A binder for this site on a DUF4404 family protein from Methylococcales had to meet two kinds of chemistry at once. The target's helices present nonpolar side chains, which favor burial, beside charged ones, which are costly to bury without a partner. Replacements were made in a nanobody, and each design was compared with the best so far, called the baseline. All structures and changes in binding were computed rather than measured.

Target sequence: MIQDTIVKINALIERADRLTSEQRRQLLDLIAQLQRDIQLIETVDHEQAQSVAVLAKLASHEYLRAEQNPELIAMAEKGLALAIEDYEESHPKLYQTLQSLCIALRGLGV

Starting nanobody: QVQLQESGGGLVQPGGSLRLSCAASGTNGVLFRMGWYRQAPGKERELVASIGVRGRTKYAESVEGRFTISRDNVKNTLYLQMNSLKPEDTAMYYCRDSFFQSWGQGTQVTVSS

Folding the sequences together gives this model.
């Protein structure tokens, strides 16, 4: 379920050793915003909301793990891009939250 | 970090053609929604054309029918074919990754007799 997926993302962020306190707070705030944004579309497009949540979890997992797999990161980002491409105008907050998440996660990969 | 490098600009006579290229590097092998923007002196930067992950395109009304955006996902390269060029197409042309909000440095297109 979407709620279970959000809980798992938060757990990934909480246990990631390489995060500073500021990075952890930033990511947790973004996930809280993501949860609210997804809830706004869940009743209108439940299947897409599930896809976005699962892909956000995959991206978070692959970026936060100790030894990154660039191919899995690429798959997660492409999946998110495909899943939300049509929402840029209709659901701009969700789109912007996912952009911010991906940007924050990429900042860790450097 | 996504790095974008444009090429293919130059001086051309009205009615001529140019093909712009944008090489993307520092990606994880994935291009997102990409676009070409242009900025003439004293004007705001404007969207010329964009192409989505699925290949869906959008064009500014002023260039539709004359310009064609395309992408090569194997080479991670974005293209803009510009035909029937007019003096008002004179501008600095920029490549952009809209999702990660990265810009190239631009390539100059000058259309003059």
């Amino acid at each position: 379920m979407i709620q279970d997926t959000i809980v798992k993302i938060n757990a990934l962020i909480e246990r990631a050793d390489r995060l500073t306190s500021e990075q952890r707070r930033q990511l947790l705030d973004l996930i809280a915003q993501l949860q609210r944004d997804i809830q706004l579309i869940e009743t209108v497009d439940h299947e897409q909301a599930q896809s976005v949540a699962v892909l956000a979890k995959l991206a978070s997992h692959e970026y936060l793990r100790a030894e990154q797999n660039p191919e899995l990161i690429a798959m997660a980002e492409k999946g998110l891009a495909l899943a939300i491409e049509d929402y840029e105008e209709s659901h701009p907050k969700l789109y912007q939250t996912l952009q911010s998440l991906c940007i924050a996660l990429r900042g860790l990969g450097v | 970090q996504v790095q974008l490098q444009e090429s293919g600009g130059g001086l051309v006579q009205p009615g001529g053609s140019l093909r712009l290229s944008c090489a993307a590097s520092g990606t994880n092998g994935v291009l997102f929604r990409m676009g070409w923007y242009r900025q003439a002196p004293g004007k705001e930067r404007e969207l010329v054309a964009s192409i989505g992950v699925r290949g869906r395109t959008k064009y500014a009304e002023s260039v539709e029918g004359r310009f064609t955006i395309s992408r090569d996902n194997v080479k991670n390269t974005l293209y803009l074919q510009m035909n029937s060029l007019k003096p008002e197409d004179t501008a600095m042309y920029y490549c952009r990754d809209s999702f990660f909000q990265s810009w190239g440095q631009g390539t100059q297109v000058t259309v003059s007799s």

Numbering runs sequentially along each chain and follows no antibody scheme. Replacements always belong to the binder.

The first design combined N28S, R54T and F99W. In CDR1, N28 hydrogen-bonded to target E77; in CDR2, R54 formed salt bridges with target E85 and D86; and in CDR3, F99 lay against target I84, Y95, Q99 and C102. For this variant, predicted affinity fell relative to the baseline. W99 reached target L98, but S28 traded target E77 for R106, and T54 made neither salt bridge. No single replacement could be blamed.

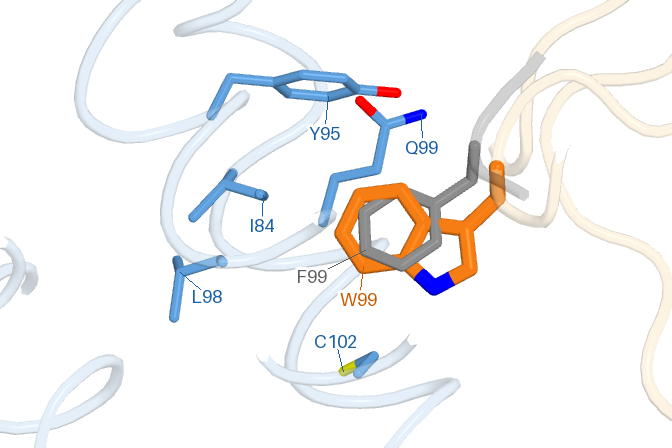
F99W is shown with target I84, Y95, L98, Q99 and C102, with the old side chain gray, the new one orange and the target's residues blue. The close-ups each come from a single predicted structure, whose polar contacts are dashed; a bond that most other predictions lack is treated as absent in the text.

R54Y alone changed the arginine that touched target L82 and paired with E85 and D86. Think of it as a downgrade to predicted binding. Y54 rested on target L82 and E85 without salt bridges, and binder R33 lost its own bridge to E85. The ring may have disturbed the polar contacts around it.

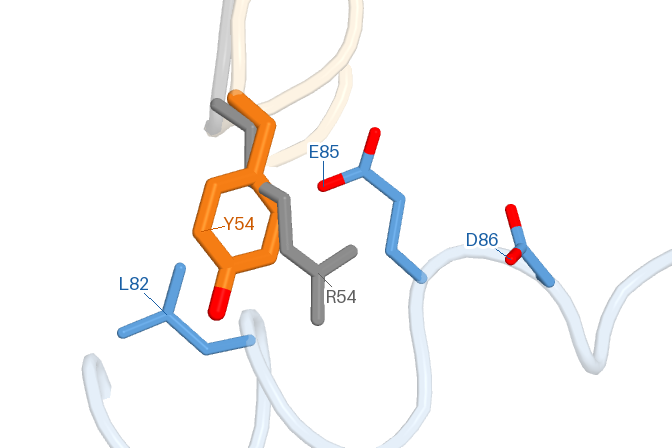
R54Y is shown with target L82, E85 and D86.

Next came V30W, R33Y and F99W. In CDR1, V30 touched target A74 and K78 while R33 paired with target E85; binder F99 occupied the patch around target I84. Carrying these replacements, the binder formed a weaker modelled interaction than the baseline did. W30 kept the same partners and W99 added target L98, while Y33 lay against target E85 and Y95. The lost charge pair may have contributed.

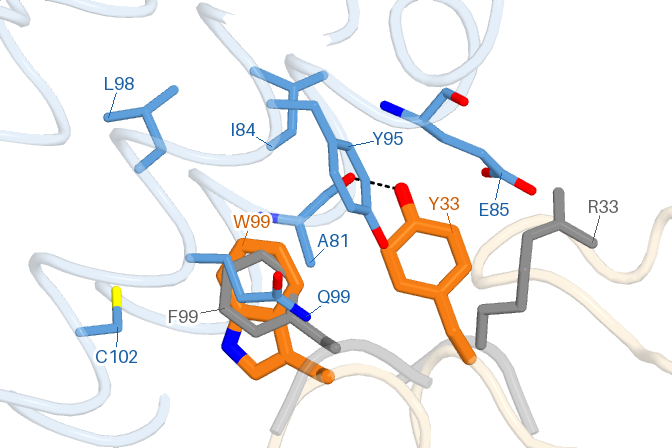
F99W and R33Y are shown with target I84, E85, Y95, L98 and Q99.

L31Q was then paired with F99W. In CDR1, L31 had no lasting contact, whereas F99 met target I84, Y95, Q99 and C102. The thing to know about this pair is that it strengthened the predicted interaction, and it became the baseline. Q31 reached target K78, and W99 added target A81 and L98, although binder V30 lost its contacts. The larger ring plausibly filled the patch more fully, but its effect was not separated from that of Q31.

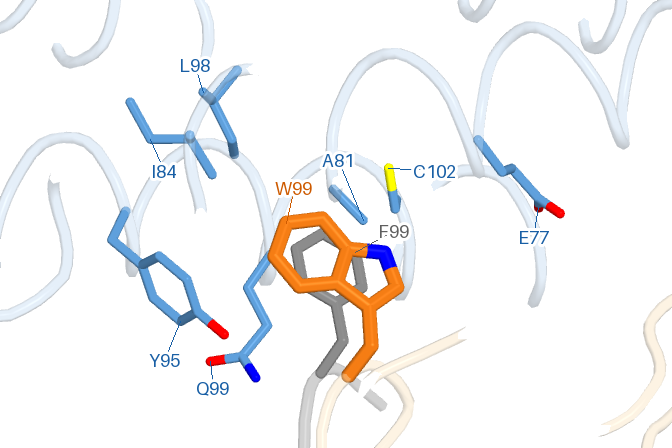
F99W is shown with target A81, I84, Y95, L98, Q99 and C102.

R33T and W99I replaced an arginine now paired with target E85 and E88, and the tryptophan on the nonpolar patch. This variant looked like a far worse binder than the baseline in the prediction. It could not be placed reliably on the target, so no contacts were available to explain the drop.

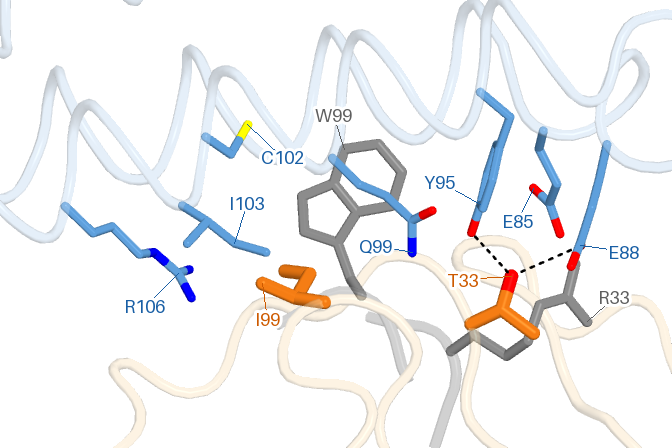
W99I and R33T are shown with target E85, E88, Y95, Q99 and C102.

S98R and F100L both lay in CDR3, where S98 made a backbone hydrogen bond to target Q99 and F100 touched target E77, C102, I103 and R106. The result on the binder: predicted binding down against the baseline. R98 kept the backbone bond, but L100 touched only target R106, and binder Q31 and F32 lost contact with target K78 and A81, respectively. New contacts elsewhere apparently did not compensate.

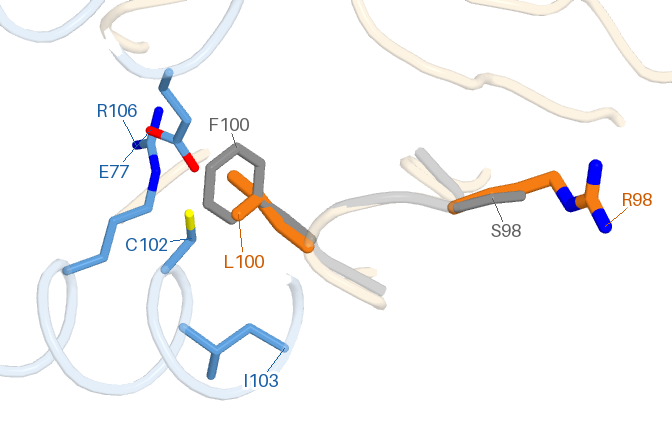
F100L and S98R are shown with target E77, C102, I103 and R106.

Another design joined R54N, W99Y and Q101F. Binder R54 bridged to target E85 and D86, W99 covered the nonpolar patch, and Q101 in CDR3 only grazed target Q99 and I103. For this variant, computed affinity fell far below the baseline. No dependable bound structure emerged. Loss of the tryptophan was again a suspect, though an unproven one.

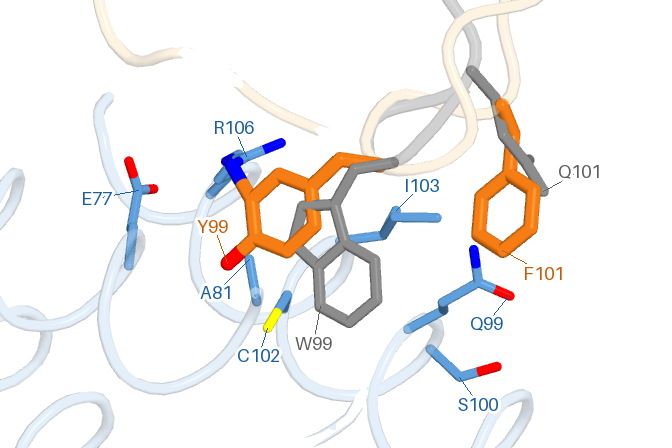
W99Y and Q101F are shown with target A81, Q99, C102 and I103.

R33A on its own cut back the side chain that paired with target E85 and E88. Think of it as a large downgrade to expected binding. A33 made no lasting contact, suggesting that this baseline relied on the arginine to complement those acids.

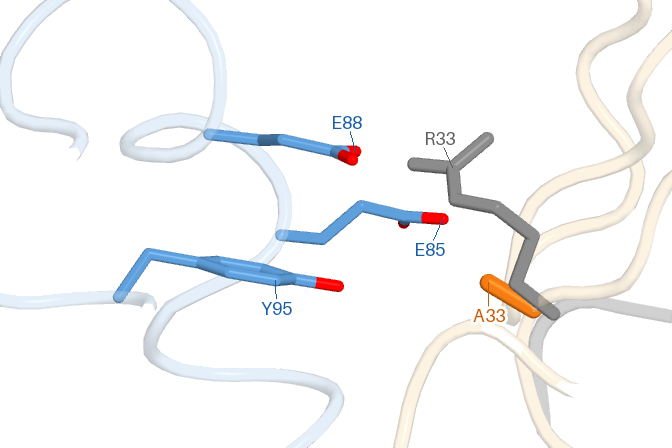
R33A is shown with target E85, E88 and Y95.

F100M put a flexible side chain in place of the ring touching target E77, C102, I103 and R106. Carrying it, the binder formed a predicted interaction that roughly matched the baseline, which stayed unchanged. M100 touched only target R106, but CDR1 gained contacts with target A74 and K78, perhaps offsetting the loss.

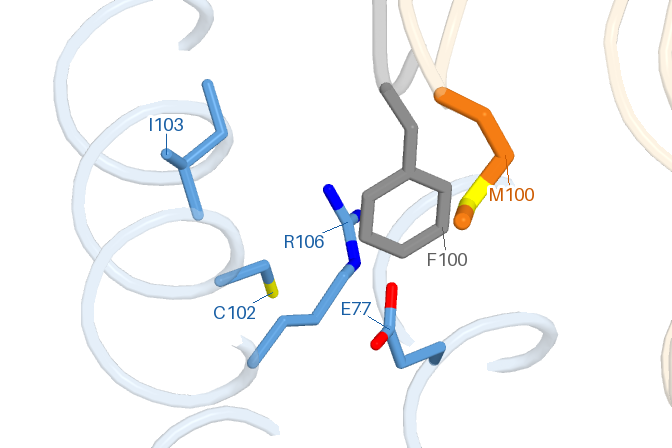
F100M is shown with target E77, C102, I103 and R106.

R54S shortened the residue that lay on target L82 and bridged to E85 and D86. The thing to know about R54S is that it strengthened the modelled interaction, so it joined the baseline. S54 hydrogen-bonded to target E85 through both backbone and side chain. Binder R56 gained salt bridges to target E85 and D86, while binder R33 lost its bridge to E85. A small polar residue probably let the neighboring arginine take over the acids.

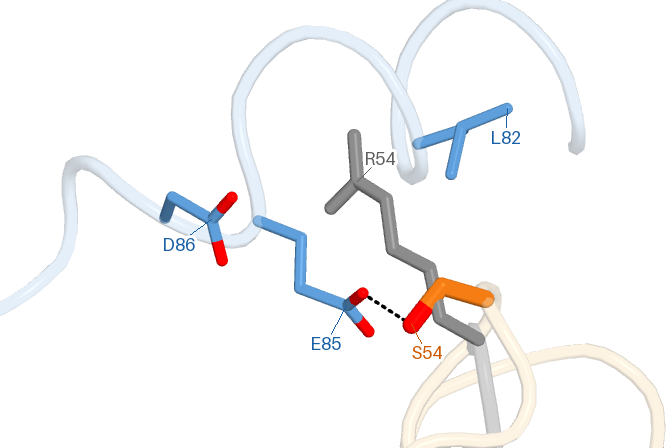
R54S is shown with target L82, E85 and D86.

T27R, F100L and Q101R followed. In CDR1, T27 hydrogen-bonded to target R106; in CDR3, F100 touched target C102, I103 and R106, and Q101 touched target Q99. The variant looked like a better binder in the prediction, and all three replacements were carried forward. R27 hydrogen-bonded to target Y63 and lay along I73 and A74, while R101 hydrogen-bonded to target Q99 and S100 and touched I103. Binder W99 also gained a hydrogen bond to target E77. Together, these gains may have outweighed the reduced packing of L100 and repulsion between R27 and target R106.

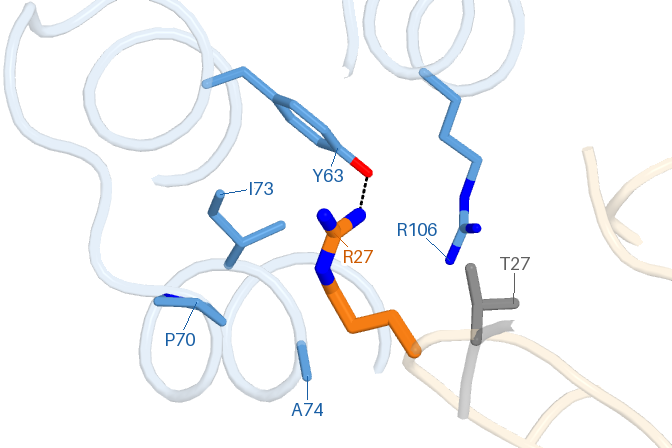
T27R is shown with target Y63, P70, I73, A74 and R106.

N28D and W99F changed an asparagine hydrogen-bonded to target A74 and R106, and the tryptophan spanning the nonpolar patch and target E77. With both on the binder, computed binding was down against the baseline. D28 paired with target R106 but sat near the like charge of E77. F99 lost target I84, Y95 and L98 and, lacking an indole NH, the bond to E77. Either replacement could have been responsible.

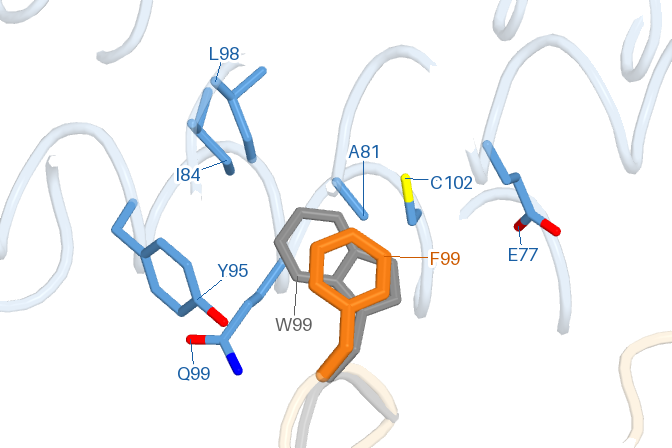
W99F is shown with target E77, I84, Y95, L98 and C102.

R56W replaced the CDR2 arginine paired with target E85 and D86. For this variant, predicted affinity fell sharply from the baseline. W56 touched and hydrogen-bonded to target E85, but the salt bridges vanished, as did a bond from binder S54 to E85. A neutral ring seemed a poor substitute for positive charge here.

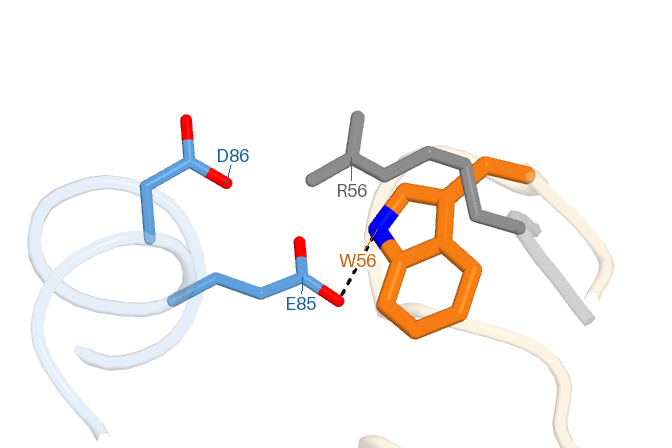
R56W is shown with target E85 and D86.

S54Y and S98Q altered two serines, hydrogen-bonded to target E85 and Q99, respectively. Think of the pair as a major downgrade to modelled binding. Q98 kept its backbone bond, but Y54 touched only target L82, and the links from binder R56 to target E85 and binder W99 to target E77 disappeared. Crowding by tyrosine would fit the earlier R54Y result.

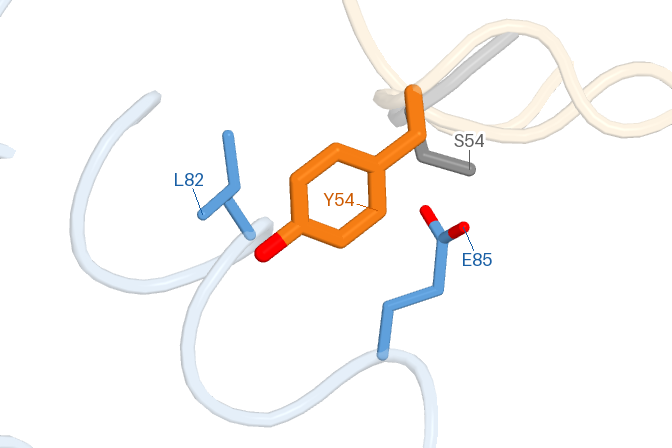
S54Y is shown with target L82 and E85.

R33S, G52E and R56H all faced acids: R33 paired with target E88, G52 in CDR2 brushed target E85, and R56 bridged target E85 and D86. Carrying these replacements, the binder formed a far weaker predicted interaction than the baseline did. Neither S33 nor H56 held a contact, and E52 sat close to target E85 and D86. Attraction had probably given way to repulsion.

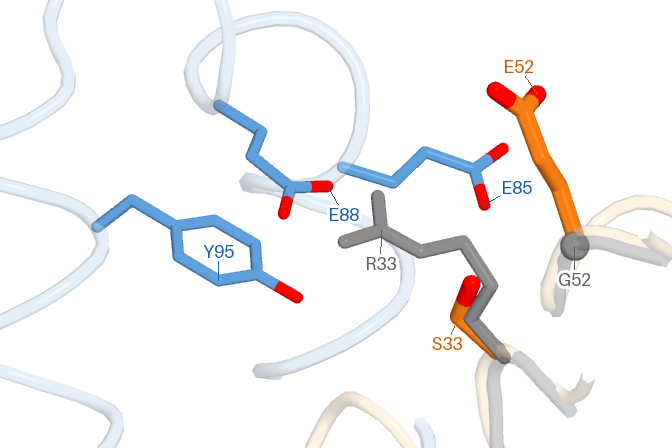
G52E and R33S are shown with target E85, E88 and Y95.

R33S was also combined with S98N and L100R. Binder R33 paired with target E88, S98 bonded through its backbone to target Q99, and L100 touched target R106. The thing to know about this trio is that it strengthened the computed interaction and became the baseline. S33 made no lasting contact, while N98 and R100 kept their predecessors' partners. Binder F32 gained target K78, and binder R27 no longer sat near target R106, possibly easing repulsion. The contacts explained the gain poorly, but R33 was evidently dispensable in this setting.

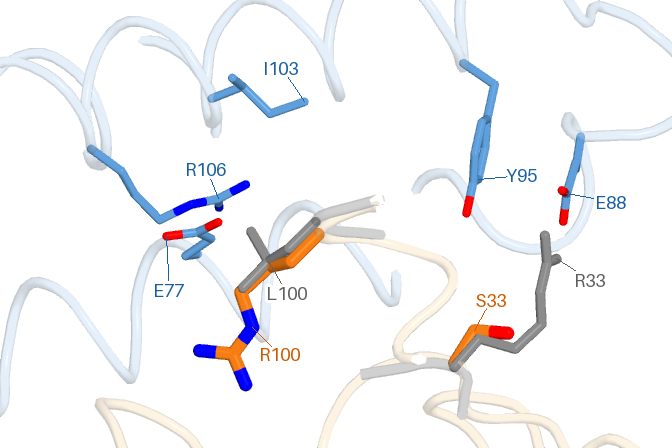
L100R and R33S are shown with target E77, E88, Y95, I103 and R106.

R56K, W99K and R100S changed the residues that met target E85 and D86, the nonpolar patch, and target R106, respectively. In the prediction, this variant looked like a far worse binder than the baseline. Its placement was too uncertain to read contacts from, though a charged lysine would plausibly suit the nonpolar patch badly.

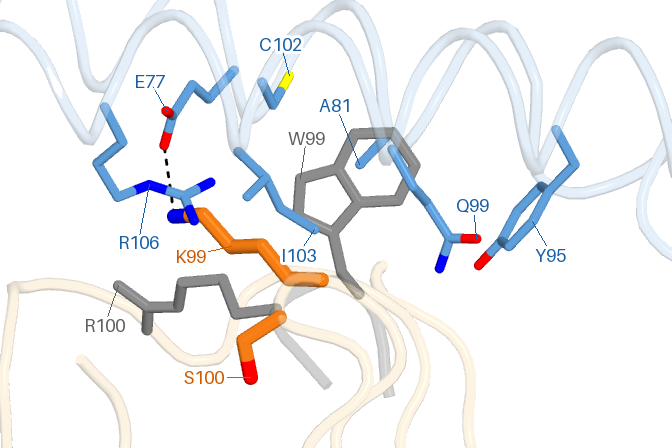
W99K and R100S are shown with target A81, Y95, Q99, C102 and R106.

The best design overall carried T27R, L31Q, R33S, R54S, S98N, F99W, F100R and Q101R. It was predicted to bind far better than the starting nanobody, and its interface was modelled with confidence.

Final nanobody: QVQLQESGGGLVQPGGSLRLSCAASGRNGVQFSMGWYRQAPGKERELVASIGVSGRTKYAESVEGRFTISRDNVKNTLYLQMNSLKPEDTAMYYCRDNWRRSWGQGTQVTVSS

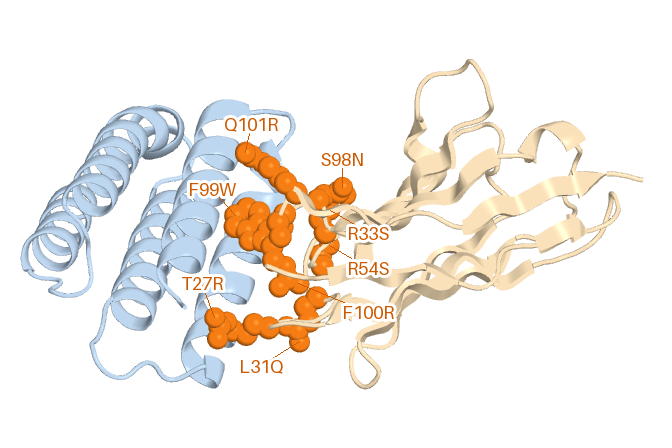
The whole final complex is shown with the target pale blue, the binder pale orange and the side chains that differ from the start as orange spheres.

Against this target, the predictions favored two anchors. One was tryptophan at binder position 99, covering target A81, I84, Y95, Q99 and C102 and hydrogen-bonding to E77; every design that removed it fared worse, although each carried other replacements too. The other was CDR2 on the acids, with a small polar serine at 54 bonding to target E85 and arginine at 56 bridging target E85 and D86. Binder K58, never varied, paired with target E89.

Around these anchors, the favored designs had long polar side chains at binder positions 27, 31 and 101, all introduced in combinations. Position 98 bonded through its backbone, position 100 needed no aromatic ring, and the value of arginine at 33 depended on the rest of the binder. The predictions argued against bulky rings at 54 or 56, smaller or charged residues at 99, and added negative charge beside the target's acids.